# Side-chain swaps in a minibinder against a Thalassotalea glutathione S-transferase family protein

Target, a glutathione S-transferase family protein from Thalassotalea: MKIVLYEYAPTRSARVHWVLAELKIPYESKAAKQLFGSDELKQVHPLGKIPAMLVDGQPLIESVAMCTFLADSKPEGNLIPSTGTFHRAQHEQWCSFILSEVEAHLWSDARNTFVYREDRRIDAIFKQNKFELSRSLAVIEAHLNDNAFMLGDHFSVTDIIVSYTTLWAEKTGHCENFPAIKAYHRKLLEMEHCPYTPPE

Starting design, a 78-residue helical minibinder: GLQDKVIMVLLFLDDGDILKASINIFDEIEEEYPGLTDDEILDKLIAGMKKWIKENGKEEFIDDYEHTIEVVKEMVNQ

Structure prediction before any mutation:
Amino acid sequence: MKIVLYEYAPTRSARVHWVLAELKIPYESKAAKQLFGSDELKQVHPLGKIPAMLVDGQPLIESVAMCTFLADSKPEGNLIPSTGTFHRAQHEQWCSFILSEVEAHLWSDARNTFVYREDRRIDAIFKQNKFELSRSLAVIEAHLNDNAFMLGDHFSVTDIIVSYTTLWAEKTGHCENFPAIKAYHRKLLEMEHCPYTPPE
Amino acid sequence: GLQDKVIMVLLFLDDGDILKASINIFDEIEEEYPGLTDDEILDKLIAGMKKWIKENGKEEFIDDYEHTIEVVKEMVNQ
């Protein structure tokens, strides 16, 4: 299996980098900033964005799909539950939850902060997103009070996927009241292959 | 560096063609005008990119692009 990953360290490509390192999967890294929007990158990602991955020359997009595929490709690595099990359903549950209930609101905040001018910027959105994030992060907080990792007692690809986004939430000030999430981040940031950066 | 800050903020603008052009024009500015201040580089970047955006049919991004780079200016002047 030949893997090429288009990556840029601060992006969600860091999820894929961690899975590859954790499973010791050899790959070709394409990390030059001149690749953004390039014709080469657009052959892999229709919008010319990172992360993008080639698997034996076949394009795959979405960091969560990449992480799940890579984890499944090395079942001896024990990084993902088998298909058809309840724990595998829980992996899919947390991937869906983190993208729709957490990450979407963080993205909205970032676009209203960095991109939109006054005529498109919705100042009230920050209060709405704070409300939604406090509810969704409380679900994850309660879960982590009872579990060492997202799928129970053992580290899995689910933690790689989820912690990128919960760490993003901590870095943007949404985890002040969530000590289990913060402790979870400190534990994961100490892991040998974790490429994520700590909050300031 | 300054270009890395531009890239980071432009990732949220979420347009690969604009990001590519911004990187290229930034590189051209630094090559053609060595010794410019951060503000001078960013002002030239805005001017060059407004032209590029118009020429490439992305006019809906002009105001957002300018604002995005003004955010970078605020970041580097703190």
């Amino acid at each position: 299996m030949k893997i090429v990953l288009y990556e840029y360290a601060p992006t969600r490509s860091a999820r894929v980098h961690w899975v590859l390192a954790e499973l010791k999967i050899p790959y070709e890294s394409k990390a030059a900033k001149q690749l953004f929007g390039s014709d080469e990158l657009k052959q892999v990602h229709p919008l010319g964005k990172i992360p993008a991955m080639l698997v034996d020359g076949q394009p795959l997009i979405e960091s969560v799909a990449m992480c799940t595929f890579l984890a499944d490709s090395k079942p001896e690595g024990n990084l993902i539950p088998s298909t058809g099990t309840f724990h595998r359903a829980q992996h899919e549950q947390w991937c869906s939850f983190i993208l729709s209930e957490v990450e979407a609101h963080l993205w909205s905040d970032a676009r209203n902060t960095f991109v939109y001018r006054e005529d498109r910027r919705i100042d009230a959105i920050f209060k709405q997103n704070k409300f939604e994030l406090s509810r969704s992060l409380a679900v994850i907080e309660a879960h982590l009070n009872d579990n060492a990792f997202m799928l129970g007692d053992h580290f899995s690809v689910t933690d790689i996927i989820v912690s990128y986004t919960t760490l993003w939430a901590e870095k943007t000030g949404h985890c002040e009241n969530f000590p289990a999430i913060k402790a979870y981040h400190r534990k994961l940031l100490e892991m040998e292959h974790c490429p994520y950066t700590p909050p300031e | 560096g300054l270009q890395d800050k531009v890239i980071m903020v432009l990732l949220f603008l979420d347009d690969g063609d604009i990001l590519k052009a911004s990187i290229n024009i930034f590189d051209e500015i630094e090559e053609e005008y060595p010794g410019l201040t951060d503000d001078e580089i960013l002002d030239k970047l805005i001017a060059g990119m407004k032209k590029w955006i118009k020429e490439n049919g992305k006019e809906e991004f002009i105001d957002d692009y300018e604002h995005t780079i003004e955010v970078v200016k605020e970041m580097v002047n703190q």

One side of the target site comprised Y8, P10 and the stretch from K33 to K49, where F36 lay among several lysines. The other comprised W168 and the stretch from W107 to R121, rich in aromatic residues and arginines.

All structures and outcomes reported here were computed, and remain plausible predictions without experimental verification. Each variant was compared with its parent, the best design up to that point.

## 1. L19Q+H67M

Binder L19, in helix 2, rested on target F36. In helix 4, H67 lay against target V115, Y116 and R117 and hydrogen-bonded to the Y116 backbone. Predicted binding by the variant trailed far behind that of the parent. No reliable bound arrangement emerged, so neither swap could be singled out.

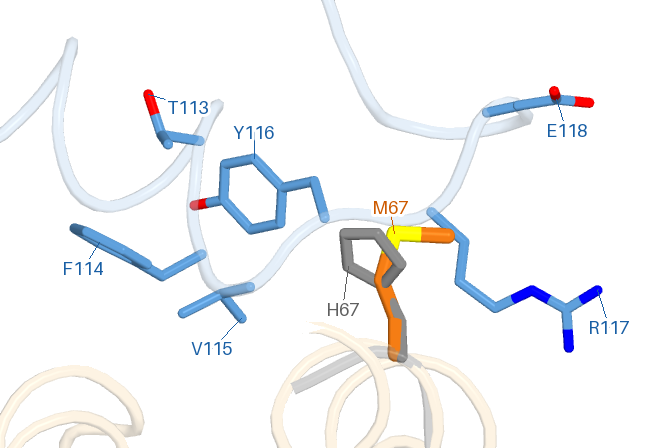
H67M is overlaid on the parent's pose near target V115, Y116 and R117, with the old side chain gray, the new one orange and target residues blue. Only one of the repeated predictions is pictured each time, with dashes for its possible hydrogen bonds; only those that persist from model to model count as bonds in the text.

## 2. H67E

This swap changed only binder H67, the neighbor of target V115, Y116 and R117. The result was a large loss of predicted affinity, again without a dependable pose. Glutamate lacks the ring and cannot ordinarily donate a hydrogen bond, and either property may have mattered.

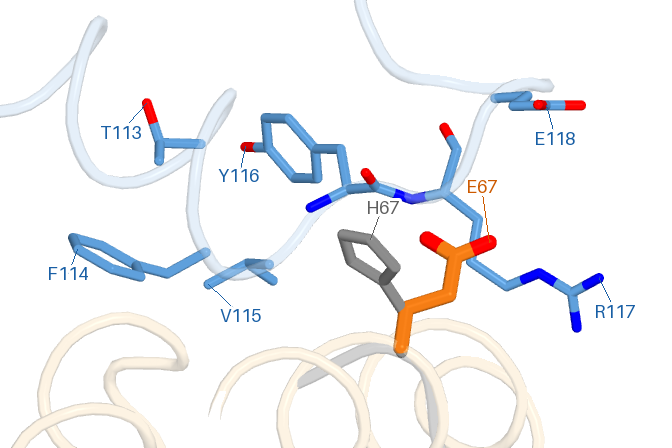
H67E is overlaid on the parent's pose beside target residues T113 to E118.

## 3. D64L

Binder D64, in helix 4, touched target V115 and formed a salt bridge with R120. In the variant, the modelled association was about as strong as in the parent, which was retained. Leucine contacted target V115, Y116 and R120, so added packing may have offset the lost charge pair.

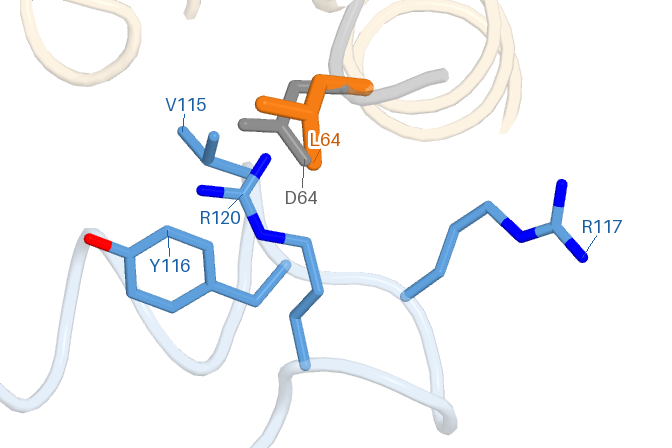
D64L is shown with target V115, Y116, R117 and R120.

## 4. D27R+E66D

Binder D27 in helix 2 grazed target Q34, and E66 in helix 4 grazed target R117. Bearing both swaps, the binder was predicted to bind with essentially unchanged strength, and neither was kept. Its R27 found no lasting partner and D66 still only brushed target R117, consistent with peripheral roles.

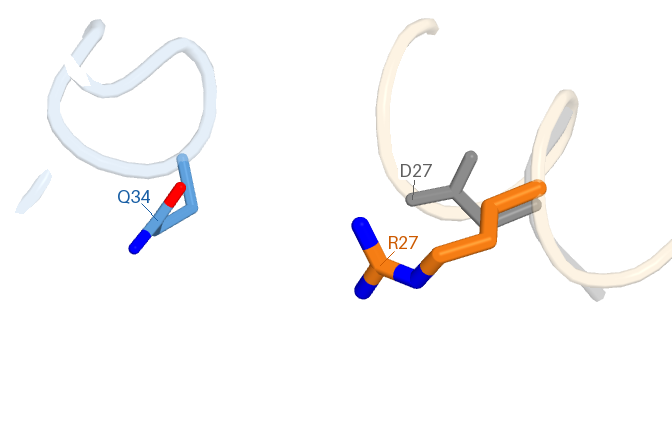
D27R is shown with target Q34.

## 5. K20H

Binder K20, in helix 2, lay against target loop residues G37 and S38. Judged against the parent, K20H conferred improved predicted binding and was carried forward. Histidine kept those contacts, touched target F36 and hydrogen-bonded to the backbones of Q34 and F36. Binder I23 also gained contact with target Q34. A compact polar ring probably matched this exposed backbone better than a flexible lysine.

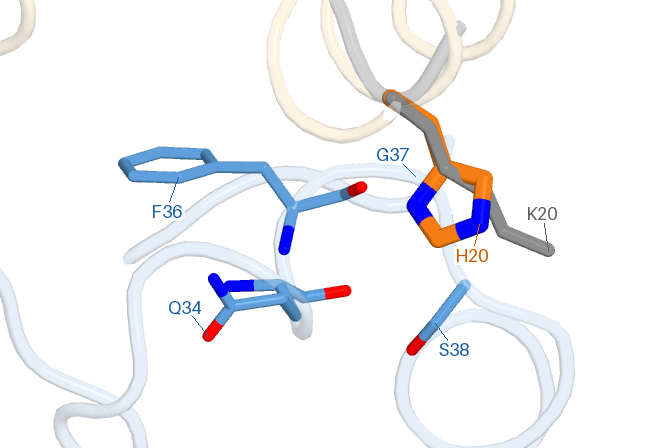
K20H is shown with target Q34, F36, G37 and S38.

## 6. T68L

Binder T68, in helix 4, hydrogen-bonded to the backbone of target F114. With T68L, computed binding got much worse. Leucine touched target F114 and V115 but had no hydroxyl to make that bond, although binder H67 now bonded to the same backbone. Binder F12 and L13 lost their backbone hydrogen bonds to target R111, and F12 traded target W168 for V115. The larger side chain likely disturbed the seating of helix 1.

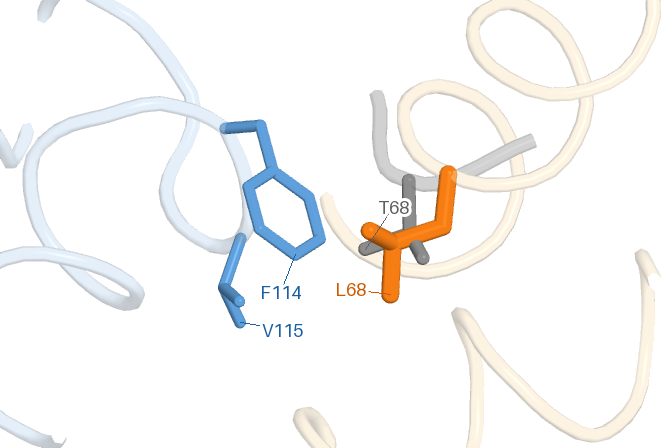
T68L is shown with target F114 and V115.

## 7. F12M+L13V

In helix 1, binder F12 nestled among target W107, A110, F114 and W168, while L13 touched target V115. Both backbones hydrogen-bonded to target R111. Predicted binding fell far short of the parent's. Methionine no longer contacted F114 or W168, and valine lost the R111 bond. Reduced aromatic packing and a displaced backbone could each have contributed.

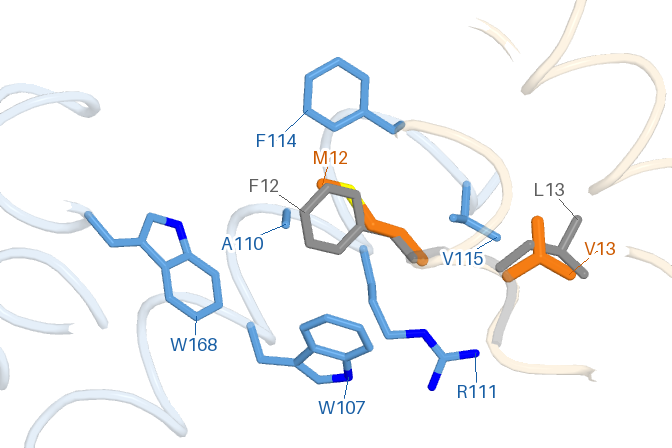
F12M+L13V is shown with target W107, A110, R111, F114, V115 and W168.

## 8. V9L+I53M

Binder V9, in helix 1, touched target F114, whereas I53 in helix 3 had no persistent target contact. The pair yielded a gain in predicted affinity and joined K20H in the new parent. L9 still contacted target F114, M53 remained off the interface, and binder H67 gained a hydrogen bond to the target T113 backbone. Leucine may have fitted the F114 ring better, or methionine may have adjusted the binder's internal packing, but neither was tested alone.

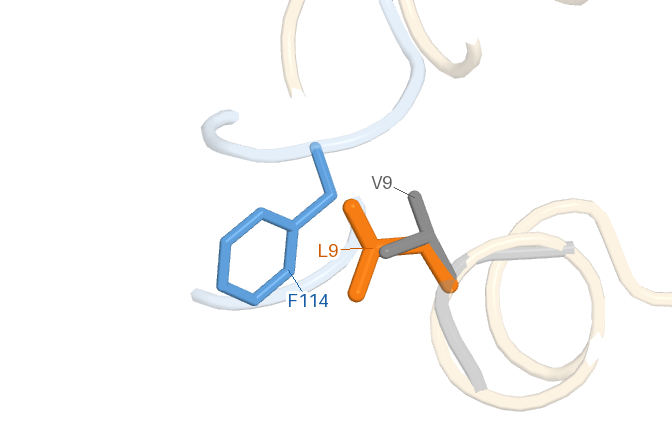
V9L is shown with target F114.

## 9. D4E

Binder D4, in helix 1, hydrogen-bonded to target Y8 and formed a salt bridge with K33. The modelled association was about as strong as in the parent, and the swap was not adopted. Glutamate only skimmed Y8, but binder D27 took over the K33 salt bridge and H67 gained contact with target Y116, possibly compensating.

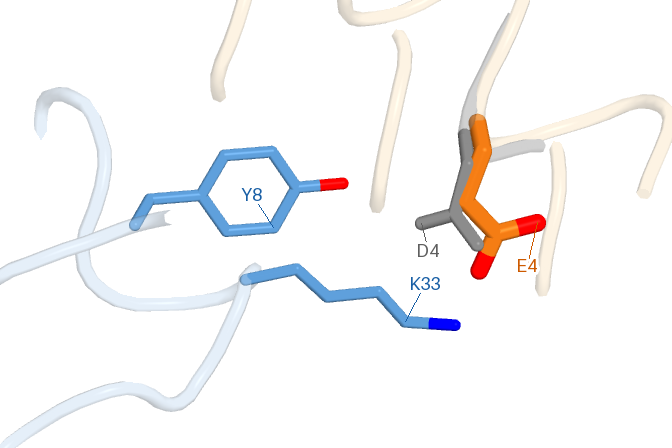
D4E is shown with target Y8 and K33.

## 10. F26H+G48K

Neither binder F26 in helix 2 nor G48 in helix 3 consistently touched the target. With both swaps, the binder was expected to bind about as strongly as before, and the parent stood. The new residues also stayed off the interface, and an added contact between binder H67 and target Y116 brought no evident benefit.

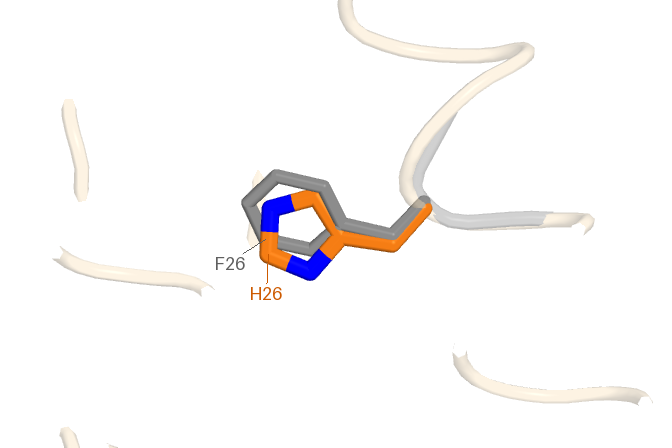
F26H is shown with no target residue close enough to draw.

## 11. E32K

Binder E32, in helix 2, had no regular partner on the target. Relative to the parent, E32K conferred no appreciable change in predicted binding and was left out. Lysine found no partner either, which probably explained why charge reversal was tolerated.

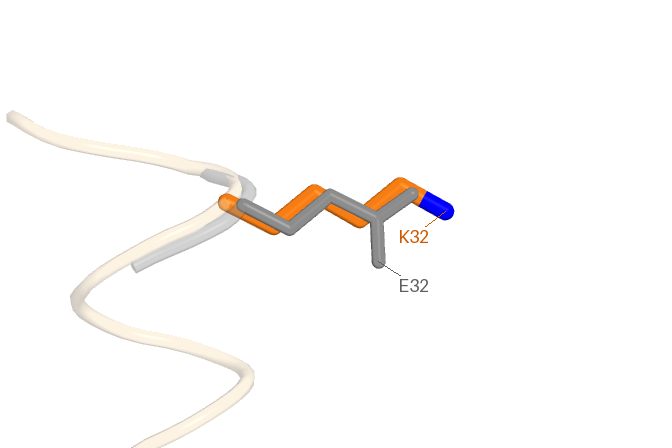
E32K is shown with no target residue within drawing range.

## 12. I7M+D14S

Binder I7, in helix 1, lay against target Y8, K33 and F36. In the following loop, D14 formed a salt bridge with target K49 and touched W107. Here, computed binding became much weaker. Methionine kept the same neighbors, serine made only a hydrogen bond to K49, and binder L13 lost its backbone bond to target R111. A new bond from the binder E60 backbone to target R120 did not make up the deficit. The missing salt bridge was a plausible cause, though I7M could have contributed.

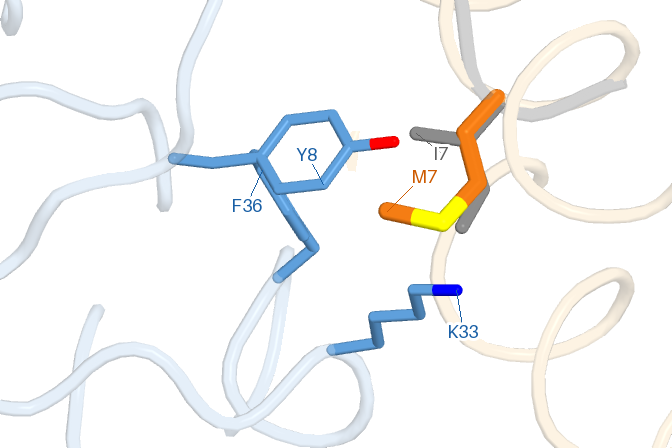
I7M is shown with target Y8, K33 and F36.

## 13. G48K

Binder G48, which lacked a stable target contact, was now swapped alone. Predicted binding resembled that of the parent, which remained in place. Lysine again did not engage the target, suggesting, as in variant 10, a tolerant position in helix 3.

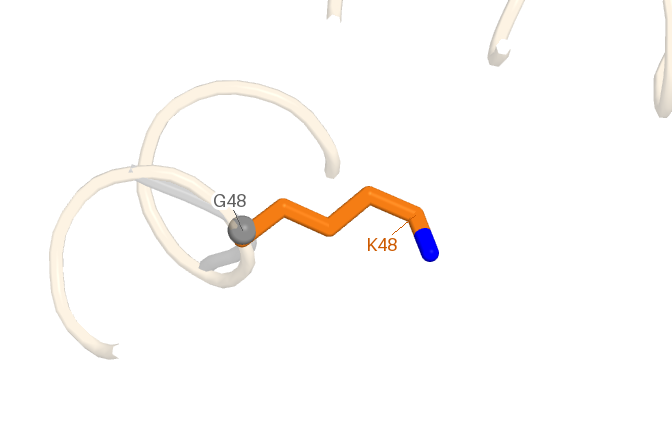
G48K is shown with no target residue near enough to include.

## 14. L11E+F12A

Binder L11, in helix 1, rested on target F36, and neighboring F12 contacted target W107, A110, R111, F114 and W168. The swaps produced a loss of predicted affinity. Glutamate made only glancing contact with target T11, F36 and W107, and alanine reached just A110 and R111. Binder L13 lost its bond to target R111, and binder D14 its contact with W107. Both the added charge and the missing ring probably suited these aromatic surfaces poorly.

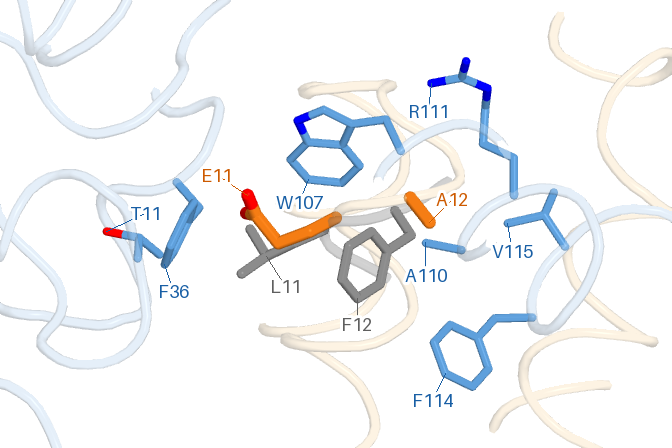
L11E+F12A is shown with target residues including F36, W107, A110, R111 and F114.

## 15. D27N+D63R

In this parent, binder D27 hydrogen-bonded to target Q34, while D63 in helix 4 sat near the similarly charged target D119. The modelled association was weaker in the variant. Asparagine scarcely reached Q34, whereas arginine formed a salt bridge with target E118. The lost hydrogen bond may have mattered, but the contacts did not clearly explain the decline.

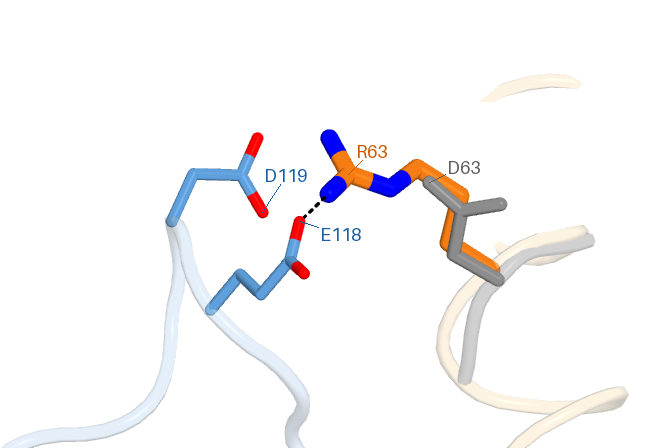
D63R is shown with target E118 and D119.

## 16. I7M+D64R

Binder I7 contacted target Y8, K33 and F36, while binder D64 touched target V115 and Y116 and paired with R120. Carrying both swaps, the binder was predicted to bind less strongly. Arginine placed a positive charge beside R120, and repulsion could explain why it fared worse than leucine had in variant 3. Methionine kept its neighbors, but binder L13 lost its bond to target R111 and D14 its contact with target W107. Both I7M variants lost that R111 bond, so I7M may have shared responsibility.

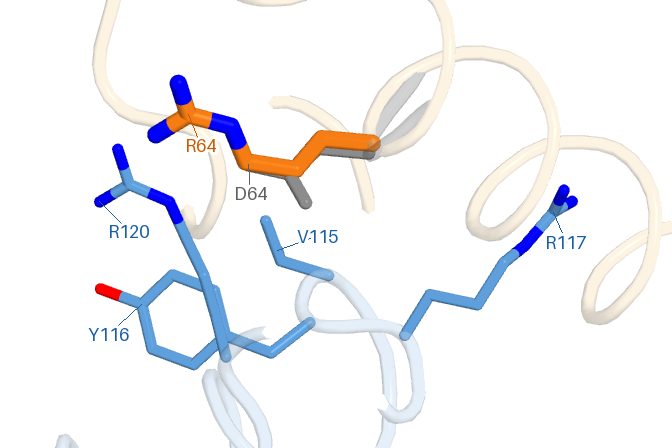
D64R is shown with target V115, Y116, R117 and R120.

## Final design and target preferences

The best design was V9L+K20H+I53M, from variant 8, with predicted binding far better than that of the starting design.

Final sequence: GLQDKVIMLLLFLDDGDILHASINIFDEIEEEYPGLTDDEILDKLIAGMKKWMKENGKEEFIDDYEHTIEVVKEMVNQ

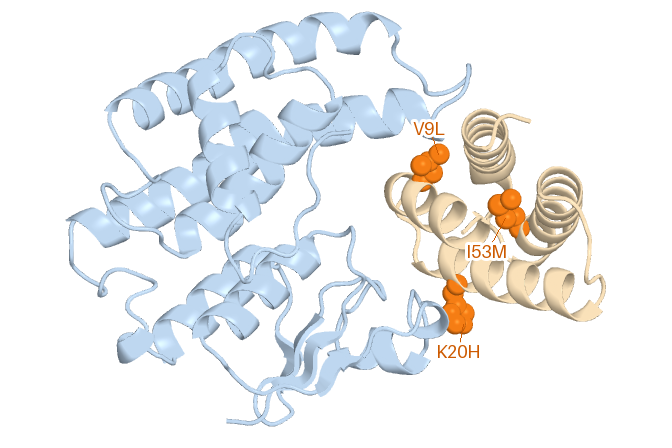
The final complex is shown with the target pale blue, the binder pale orange and the V9L+K20H+I53M side chains as orange spheres.

The predictions favored a binder that covered both aromatic regions of the target with hydrophobic side chains. Binder I7, L11, L19 and I23 surrounded target F36. Binder L9 and V71 met target F114, and the F12 ring reached target W107, F114 and W168.

Around this packing, the predictions favored polar side chains able to bond to the target backbone: histidine at binder positions 20 and 67 and threonine at 68. Acidic binder residues D4, D14 and D17 complemented target K33, K49 and K42, respectively, while position 64 accepted either aspartate or leucine. The swaps at noncontacting positions 26, 32 and 48 made little difference.

The clearest changes to avoid were glutamate at binder position 67 and leucine at 68. Paired swaps also argued, less directly, against shrinking F12, charging L11, neutralizing D14 or placing a positive charge beside target R120. Finally, the predictions favored preserving the hydrogen bond from the binder L13 backbone to target R111, since every variant that lost it was predicted to bind more weakly.